The target is UPF0270 protein H744_2c0555, from Gammaproteobacteria.

Target sequence: MNIPWQDIDPETLTNLIEHFVLREGTDYGERELSLAAKVARVRQQLESGEAVIVYSELHETIDIKSKRQLGHR

Starting design, VH and VL: VH: EVKLVESGGGLVQPGGSLKLSCATSGFTFSSHPMYWVRQNSEKRLEWVAFINTKGNLKFYADIVKGRFTISRDNAKNTLYLQMSRLKSEDTAMYYCTRVGNSEVGGQIYYSQLEDWGQGTLVTVSA VL: DIQMTQTTSSLSASLGDRVTISCRASQDIDNELNWYQQKPDGTVKLLIFYAKYLYSGVPSRFSGSGSGTDYSLTISNLEQEDIATYFCQQSLSIHATFGGGTKLEIL

Structures and changes in binding alike are computed here, not measured. Residue numbers run sequentially along each chain as shown, and the starting design serves as the first baseline.

## VH Leu57, Phe59 and Tyr110 with VL His95

The first variant carries proline in place of Leu57, methionine in place of Phe59 and phenylalanine in place of Tyr110, all in VH, and alanine in place of His95 in VL. In the baseline, Leu57 and Phe59 of CDR-H2 pack on target Tyr55 and Ile62 and on target Ile3, Asp7 and Ile8, respectively. Tyr110 of CDR-H3 covers Glu57 and Leu58. His95 of CDR-L3 packs on Pro4 and Asp7 and hydrogen-bonds to Asp7.

The combination is predicted to be a large loss for binding, and the baseline stands. The variant's modelled pose is too uncertain for new contacts to be read. One possible contributor is Ala95, whose side chain cannot form the hydrogen bond that His95 makes, but the four mutations are not separated.

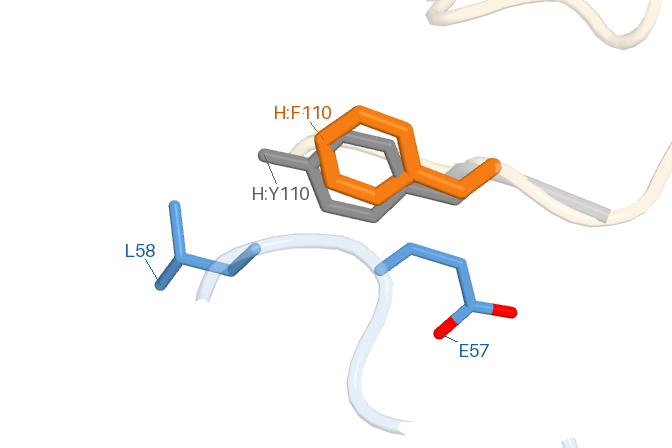
Phenylalanine (orange) in place of VH Tyr110 (gray), laid onto the baseline pose beside target Glu57 and Leu58 (blue). These views use one predicted model apiece and draw its polar contacts as dashes; the text goes by what most predictions agree on, which may be fewer bonds.

## VL Asn31

This variant has a single mutation, aspartate in place of Asn31 in CDR-L1 of VL. Asn31 has no steady contact with the target.

Relative to the baseline, the mutation is predicted to leave complex formation about the same, and it is not carried forward. Asp31 also lacks a steady contact, so the added negative charge probably has little on the target to act upon.

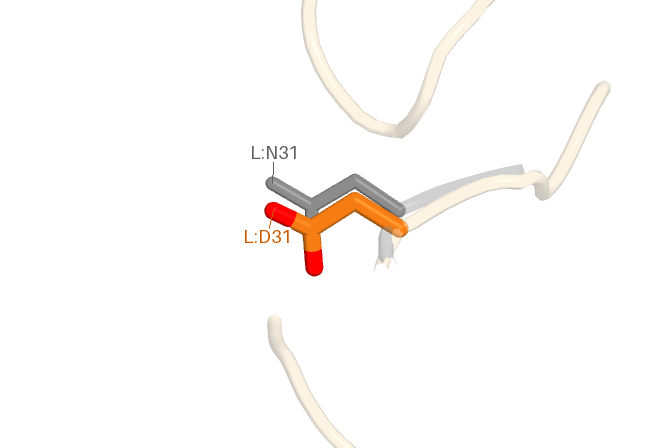
Aspartate in place of VL Asn31, with no target residue close enough to be drawn.

## VH Thr53, Phe59 and Tyr110 with VL Ser91

Here isoleucine stands in place of Thr53, arginine in place of Phe59 and leucine in place of Tyr110 in VH, with phenylalanine in place of Ser91 in VL. Thr53 packs on target Glu60 and hydrogen-bonds to it. Phe59 and Tyr110 make the contacts already described, while Ser91 only grazes Met1.

Together these mutations likely disfavor complex formation strongly, according to the prediction, and the baseline is unchanged. No reliable pose emerges. Ile53 cannot hydrogen-bond to Glu60 through its side chain, which may contribute, though the cost cannot be assigned to any one mutation.

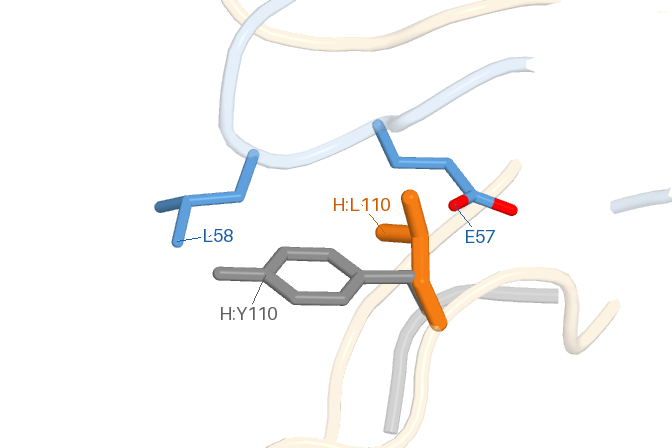
Leucine in place of VH Tyr110, laid onto the baseline pose near target Glu57 and Leu58.

## VH Tyr35 and Thr53 with VL Ile94 and His95

The next variant has leucine in place of Tyr35 and asparagine in place of Thr53 in VH, and asparagine in place of both Ile94 and His95 in VL. Tyr35, in CDR-H1, makes marginal contact with target Met1. Thr53 holds Glu60. Ile94 packs on Met1 and Ile3 and shares a backbone-to-backbone hydrogen bond with Asn2; His95 engages Pro4 and Asp7.

The set is predicted to be a large loss for binding, so the baseline remains. The model does not settle on a dependable pose. A polar asparagine at position 94 is probably a poor partner for nonpolar Met1 and Ile3, but the other three mutations may matter as well.

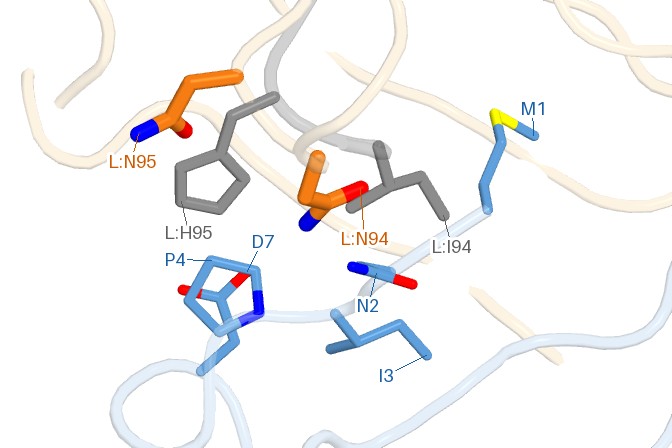
Asparagine in place of VL Ile94 and of VL His95, laid onto the baseline pose with target Met1, Asn2, Ile3, Pro4 and Asp7.

## VH Asn52, Thr53 and Lys54 with VL Ser93

In CDR-H2 of VH, this variant has aspartate in place of Asn52, arginine in place of Thr53 and aspartate in place of Lys54. In VL, isoleucine takes the place of Ser93. Asn52 and Lys54 lie at the edge of contact with target Tyr55 and Glu60, respectively, and Thr53 bonds to Glu60. Ser93 lightly touches Met1, Asn2 and Pro4.

Relative to the baseline, the four mutations seem to leave predicted complex formation about the same, and none is kept. Arg53 forms a salt bridge with Glu60, packs on it and hydrogen-bonds to the backbone of Glu57. Asp52 packs on Tyr55 and Ile93 on Pro4, while Asp54 sits near the like-charged Glu60. That repulsion may offset part of what Arg53 gains.

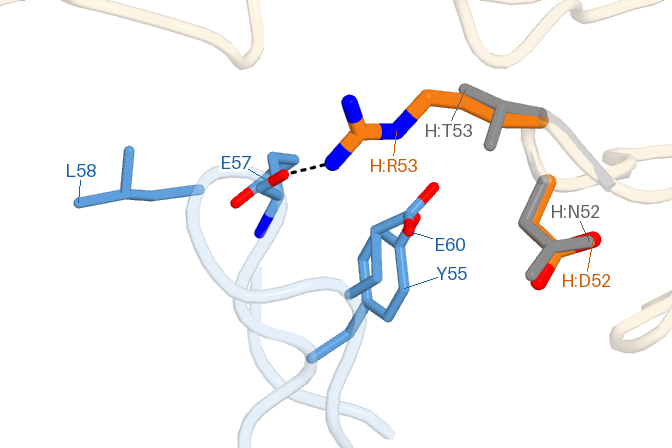
Arginine in place of VH Thr53 and aspartate in place of VH Asn52, with target Tyr55, Glu57, Leu58 and Glu60.

## VH Tyr35 and Tyr110 with VL Ser93 and His95

This variant pairs leucine in place of Tyr35 and serine in place of Tyr110 in VH with arginine in place of Ser93 and phenylalanine in place of His95 in VL. Of the original residues, Tyr110 and His95 make the substantial contacts, with target Glu57 and Leu58 and with Pro4 and Asp7; Tyr35 and Ser93 contribute only light ones.

The combination likely disfavors complex formation by a large margin in the prediction, and the baseline holds. The new contacts cannot be trusted. Ser110 is much smaller than tyrosine and probably covers less of Leu58, though this is one candidate among four.

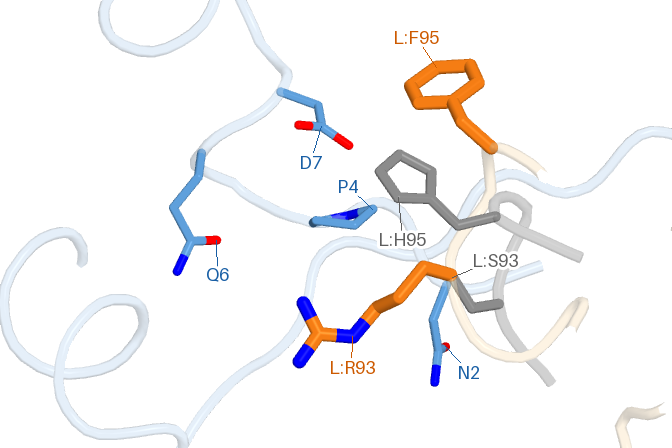
Phenylalanine in place of VL His95 and arginine in place of VL Ser93, with target Asn2, Pro4, Gln6 and Asp7.

## VH Leu57

Tryptophan in place of Leu57 is the only mutation here. In CDR-H2 of VH, Leu57 packs on target Tyr55 and Ile62.

The mutation is predicted to be roughly binding-neutral, and the baseline does not change. Trp57 still packs on Ile62 but exchanges Tyr55 for Thr12. The larger aromatic side chain appears to replace one contact with another rather than add to the total.

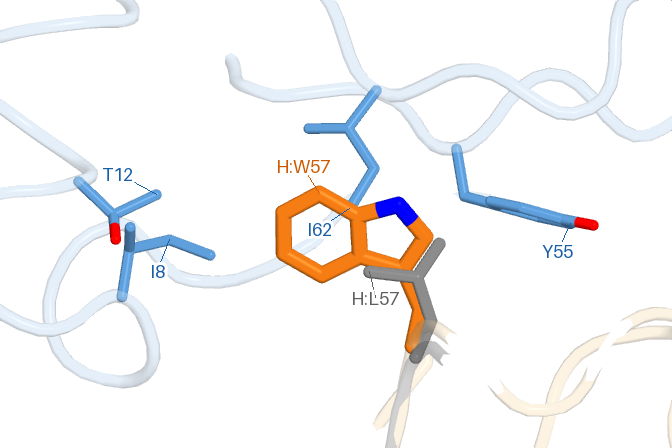
Tryptophan in place of VH Leu57, with target Ile8, Thr12, Tyr55 and Ile62.

## VH Pro33, Phe50 and Ser111 with VL Ser91

This variant has serine in place of Pro33, leucine in place of Phe50 and glycine in place of Ser111 in VH, and leucine in place of Ser91 in VL. Pro33 brushes target Tyr55. Phe50 and Ser111 both pack on Met1, which Ser91 merely grazes.

Relative to the baseline, the set seems to leave predicted complex formation about the same, and it is set aside. Leu50 and Leu91 touch Met1 only lightly, and Ser33 grazes Glu60. The backbone of Gly111 hydrogen-bonds to Glu57. Elsewhere, Asn52 and the backbone of Thr53 gain hydrogen bonds to Glu60, and Asn52 packs there too, while Leu57 loses Ile62 and Phe59 loses Asp7 and Ile8. The added polar contacts may balance the lost packing.

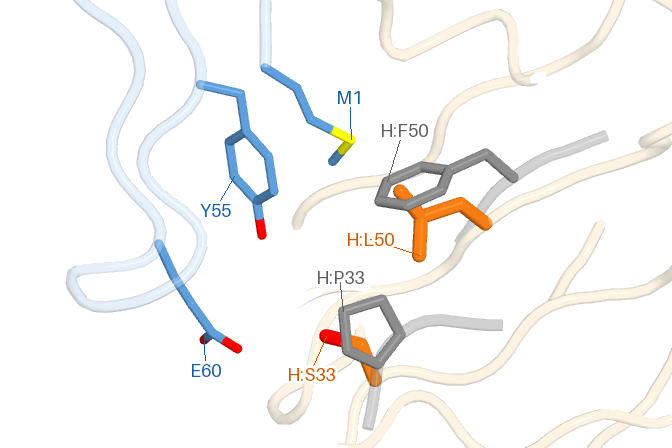
Leucine in place of VH Phe50 and serine in place of VH Pro33, with target Met1, Tyr55 and Glu60.

## VH Tyr110 with VL Leu92, Ser93 and Ile94

Phenylalanine in place of Tyr110 in VH is combined with three adjacent mutations in CDR-L3 of VL: glutamate in place of Leu92, threonine in place of Ser93 and alanine in place of Ile94. Leu92 and Ile94 each share a backbone-to-backbone hydrogen bond with target Asn2, and Ile94 also packs on Met1 and Ile3.

The four mutations likely disfavor complex formation strongly, by prediction, leaving the baseline in place. The pose is not reliable enough to describe. The smaller Ala94 offers less nonpolar surface to Met1 and Ile3, a plausible but unisolated part of the loss.

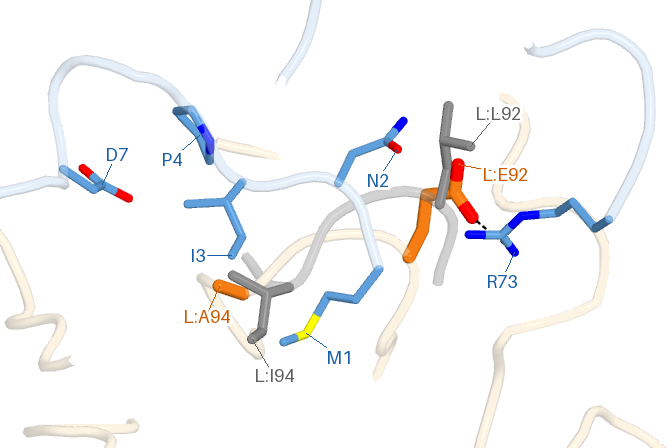
Alanine in place of VL Ile94 and glutamate in place of VL Leu92, with target Met1, Asn2, Ile3, Pro4, Asp7 and Arg73.

## VH Phe50, Phe59 and Ser111 with VL Ser93

In VH, arginine now stands in place of Phe50, tyrosine in place of Phe59 and aspartate in place of Ser111; in VL, histidine stands in place of Ser93. Phe50 and Ser111 pack on target Met1, and Phe59 on Ile3, Asp7 and Ile8. Ser93 touches its neighbors only weakly.

The combination is predicted to be a large loss for binding, and the baseline stays. Its modelled contacts are uncertain. Arg50 and Asp111 both bring charge toward nonpolar Met1, which may be unfavorable, but the separate effects remain unknown.

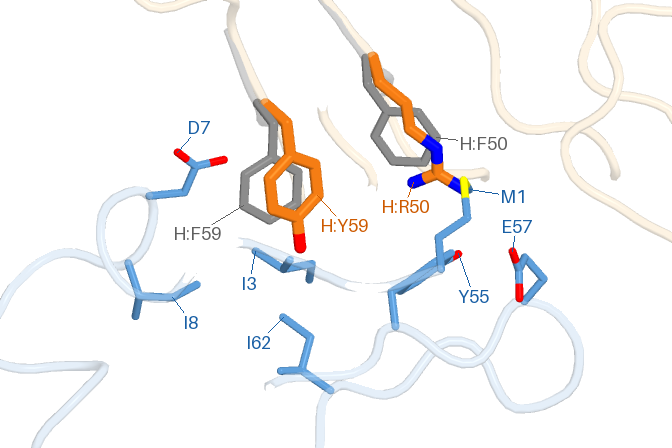
Tyrosine in place of VH Phe59 and arginine in place of VH Phe50, laid onto the baseline pose with target Met1, Ile3, Asp7, Ile8, Tyr55, Glu57 and Ile62.

## VH Phe59

A single mutation places lysine in place of Phe59 in CDR-H2 of VH, where the aromatic ring packs on target Ile3, Asp7 and Ile8.

Relative to the baseline, this mutation alone seems to disfavor predicted complex formation by a large margin, and it is not retained. No dependable pose results. Lysine could in principle attract Asp7, but its charge probably suits Ile3 and Ile8 poorly.

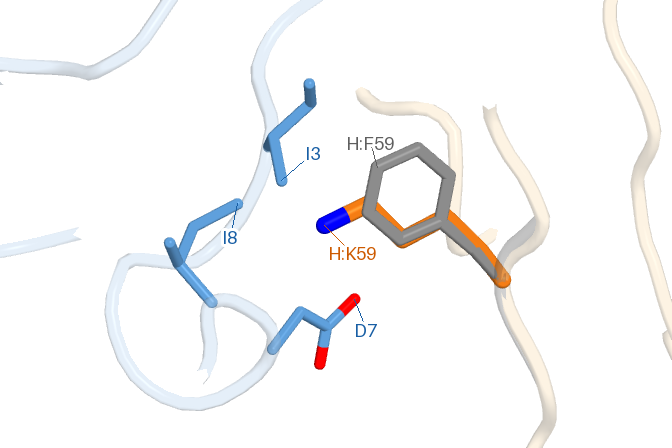
Lysine in place of VH Phe59, laid onto the baseline pose with target Ile3, Asp7 and Ile8.

## VH Leu57 with VL Ser91

This variant combines isoleucine in place of Leu57 in VH with tyrosine in place of Ser91 in VL. Leu57 packs on target Tyr55 and Ile62, whereas Ser91 only skims Met1.

The pair likely favors complex formation in the prediction, and both mutations enter the new baseline. Ile57 keeps Tyr55 but not Ile62, and Tyr91 still skims Met1. Asn52 now packs on Glu60 and hydrogen-bonds to it, as does the backbone of Thr53 through a hydrogen bond alone. Against this, Phe50 and Ser111 lose their packing on Met1, and Phe59 loses Ile8. The contacts do not clearly explain the gain, nor show which mutation supplies it.

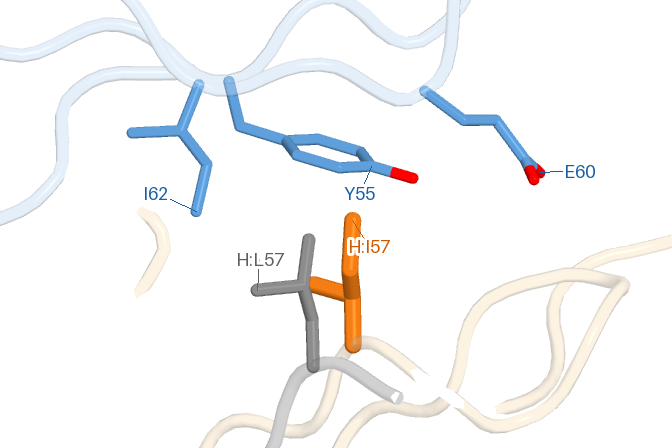
Isoleucine in place of VH Leu57, with target Tyr55, Glu60 and Ile62.

## VL Ala96

Leucine in place of Ala96, in CDR-L3 of VL, is tested alone. Ala96 has no steady contact with the target.

The mutation is predicted to be a gain for binding, and it joins the baseline. Leu96 does not reach the target steadily either. In VH, Gln112 now packs on Met1, while Tyr110 loses Leu58. The benefit may be indirect, through the binder's own packing, but the contacts do not establish this.

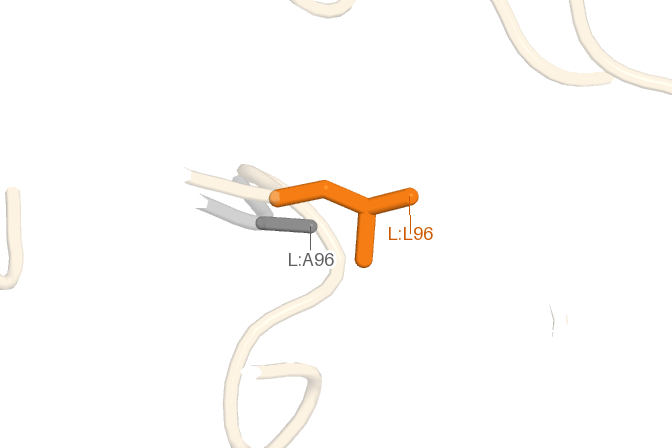
Leucine in place of VL Ala96, with no target residue close enough to be drawn.

## VH Pro33, Val99 and Tyr110 with VL Ser93

Serine in place of Pro33, serine in place of Val99 and phenylalanine in place of Tyr110 in VH are joined by threonine in place of Ser93 in VL. In the current baseline, Pro33 grazes target Glu60, Val99 has no steady contact, Tyr110 packs on Glu57, and Ser93 lightly touches Met1, Asn2 and Pro4.

Relative to the baseline, the four mutations together seem to favor predicted complex formation, and all are carried forward. Phe110 packs on both Glu57 and Leu58. Ser33 grazes Tyr55 and Glu60, Thr93 touches Met1 and Asn2, and Ser99 remains without steady contact; Asn52 loses its packing on Glu60. The nonpolar ring of Phe110 may suit Leu58, but its share of the gain is not isolated.

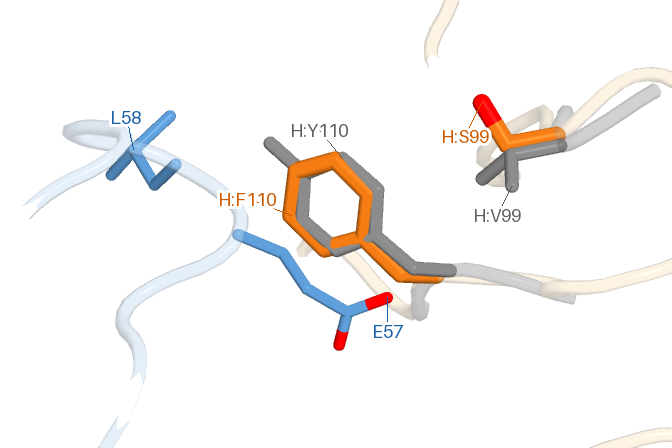
Phenylalanine in place of VH Tyr110 and serine in place of VH Val99, with target Glu57 and Leu58.

## VH Phe59 with VL Ile94

This variant has isoleucine in place of Phe59 in VH and asparagine in place of Ile94 in VL. Phe59 packs on target Ile3 and Ile8 in the current baseline. Ile94 packs on Met1 and Ile3 and keeps its backbone-to-backbone hydrogen bond with Asn2.

The pair likely disfavors complex formation strongly, by prediction, and the baseline is retained. The pose is again unreliable. Asn94 is polar where the neighboring target side chains are not, which may be part of the cost; the effect of Ile59 cannot be separated from it.

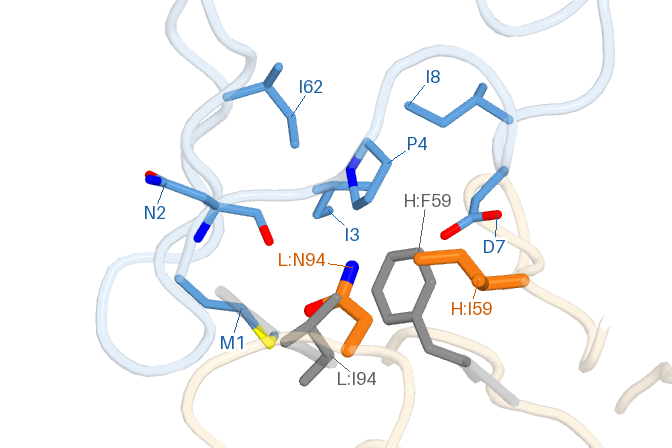
Asparagine in place of VL Ile94 and isoleucine in place of VH Phe59, with target Met1, Asn2, Ile3, Pro4, Asp7, Ile8 and Ile62.

## The final design

The best design overall is the baseline that includes the Phe110 variant. It carries Ser33, Ile57, Ser99 and Phe110 in VH, and Tyr91, Thr93 and Leu96 in VL. Its predicted binding is far better than that of the starting design, and its modelled interface is confident.

Final design, VH and VL: VH: EVKLVESGGGLVQPGGSLKLSCATSGFTFSSHSMYWVRQNSEKRLEWVAFINTKGNIKFYADIVKGRFTISRDNAKNTLYLQMSRLKSEDTAMYYCTRSGNSEVGGQIYFSQLEDWGQGTLVTVSA VL: DIQMTQTTSSLSASLGDRVTISCRASQDIDNELNWYQQKPDGTVKLLIFYAKYLYSGVPSRFSGSGSGTDYSLTISNLEQEDIATYFCQQYLTIHLTFGGGTKLEIL

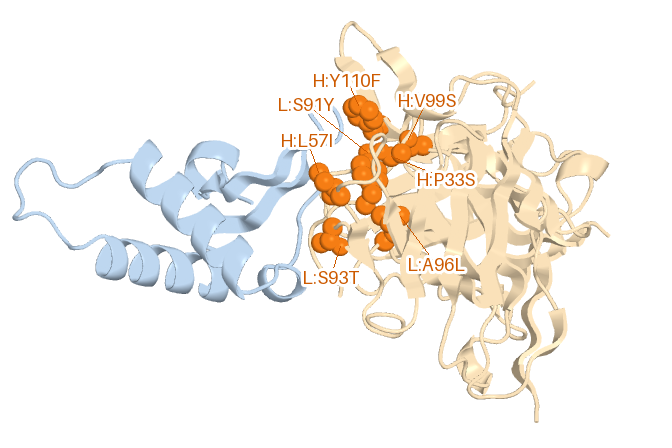
The whole final complex, with the target in pale blue, the binder in pale orange and the side chains that differ from the start as orange spheres.

## What this target wants from a binder

The predictions favor a nonpolar center with polar contacts around it. VH Phe59, against target Ile3 and Ile8, is the position best supported: lysine alone is very costly there, and every variant that replaces this phenylalanine fares far worse, although the others carry further mutations. An aromatic, uncharged side chain is the safest choice, with phenylalanine preferred.

In VL, the predictions favor keeping Ile94 against Met1 and Ile3, and His95 against Pro4 and Asp7. All replacements tried at either position occur in strongly unfavorable combinations, so the individual costs remain uncertain. The backbone of Leu92 and Ile94 also holds Asn2.

VH position 57 is more tolerant. Tryptophan is neutral there, isoleucine belongs to a favorable pair, and proline appears only in an unfavorable set. At VH position 110, phenylalanine can serve against Glu57 and Leu58, but it occurs in both favorable and unfavorable combinations and is not sufficient by itself.

Acidic Glu60 suits hydrogen-bonding partners such as VH Asn52 and Thr53. Arginine at position 53 can form a salt bridge with it, yet brings no net gain in the combination tried. VH Lys65 pairs with Asp7, and VL Asp30 and Glu32 pair with Arg73. Acidic residues near Glu60 or Asp7 are best avoided on charge grounds; VH Asp62 already lies close to Asp7, and changing it remains untested. Finally, leucine at VL position 96 shows that a residue without steady target contact can still improve predicted binding.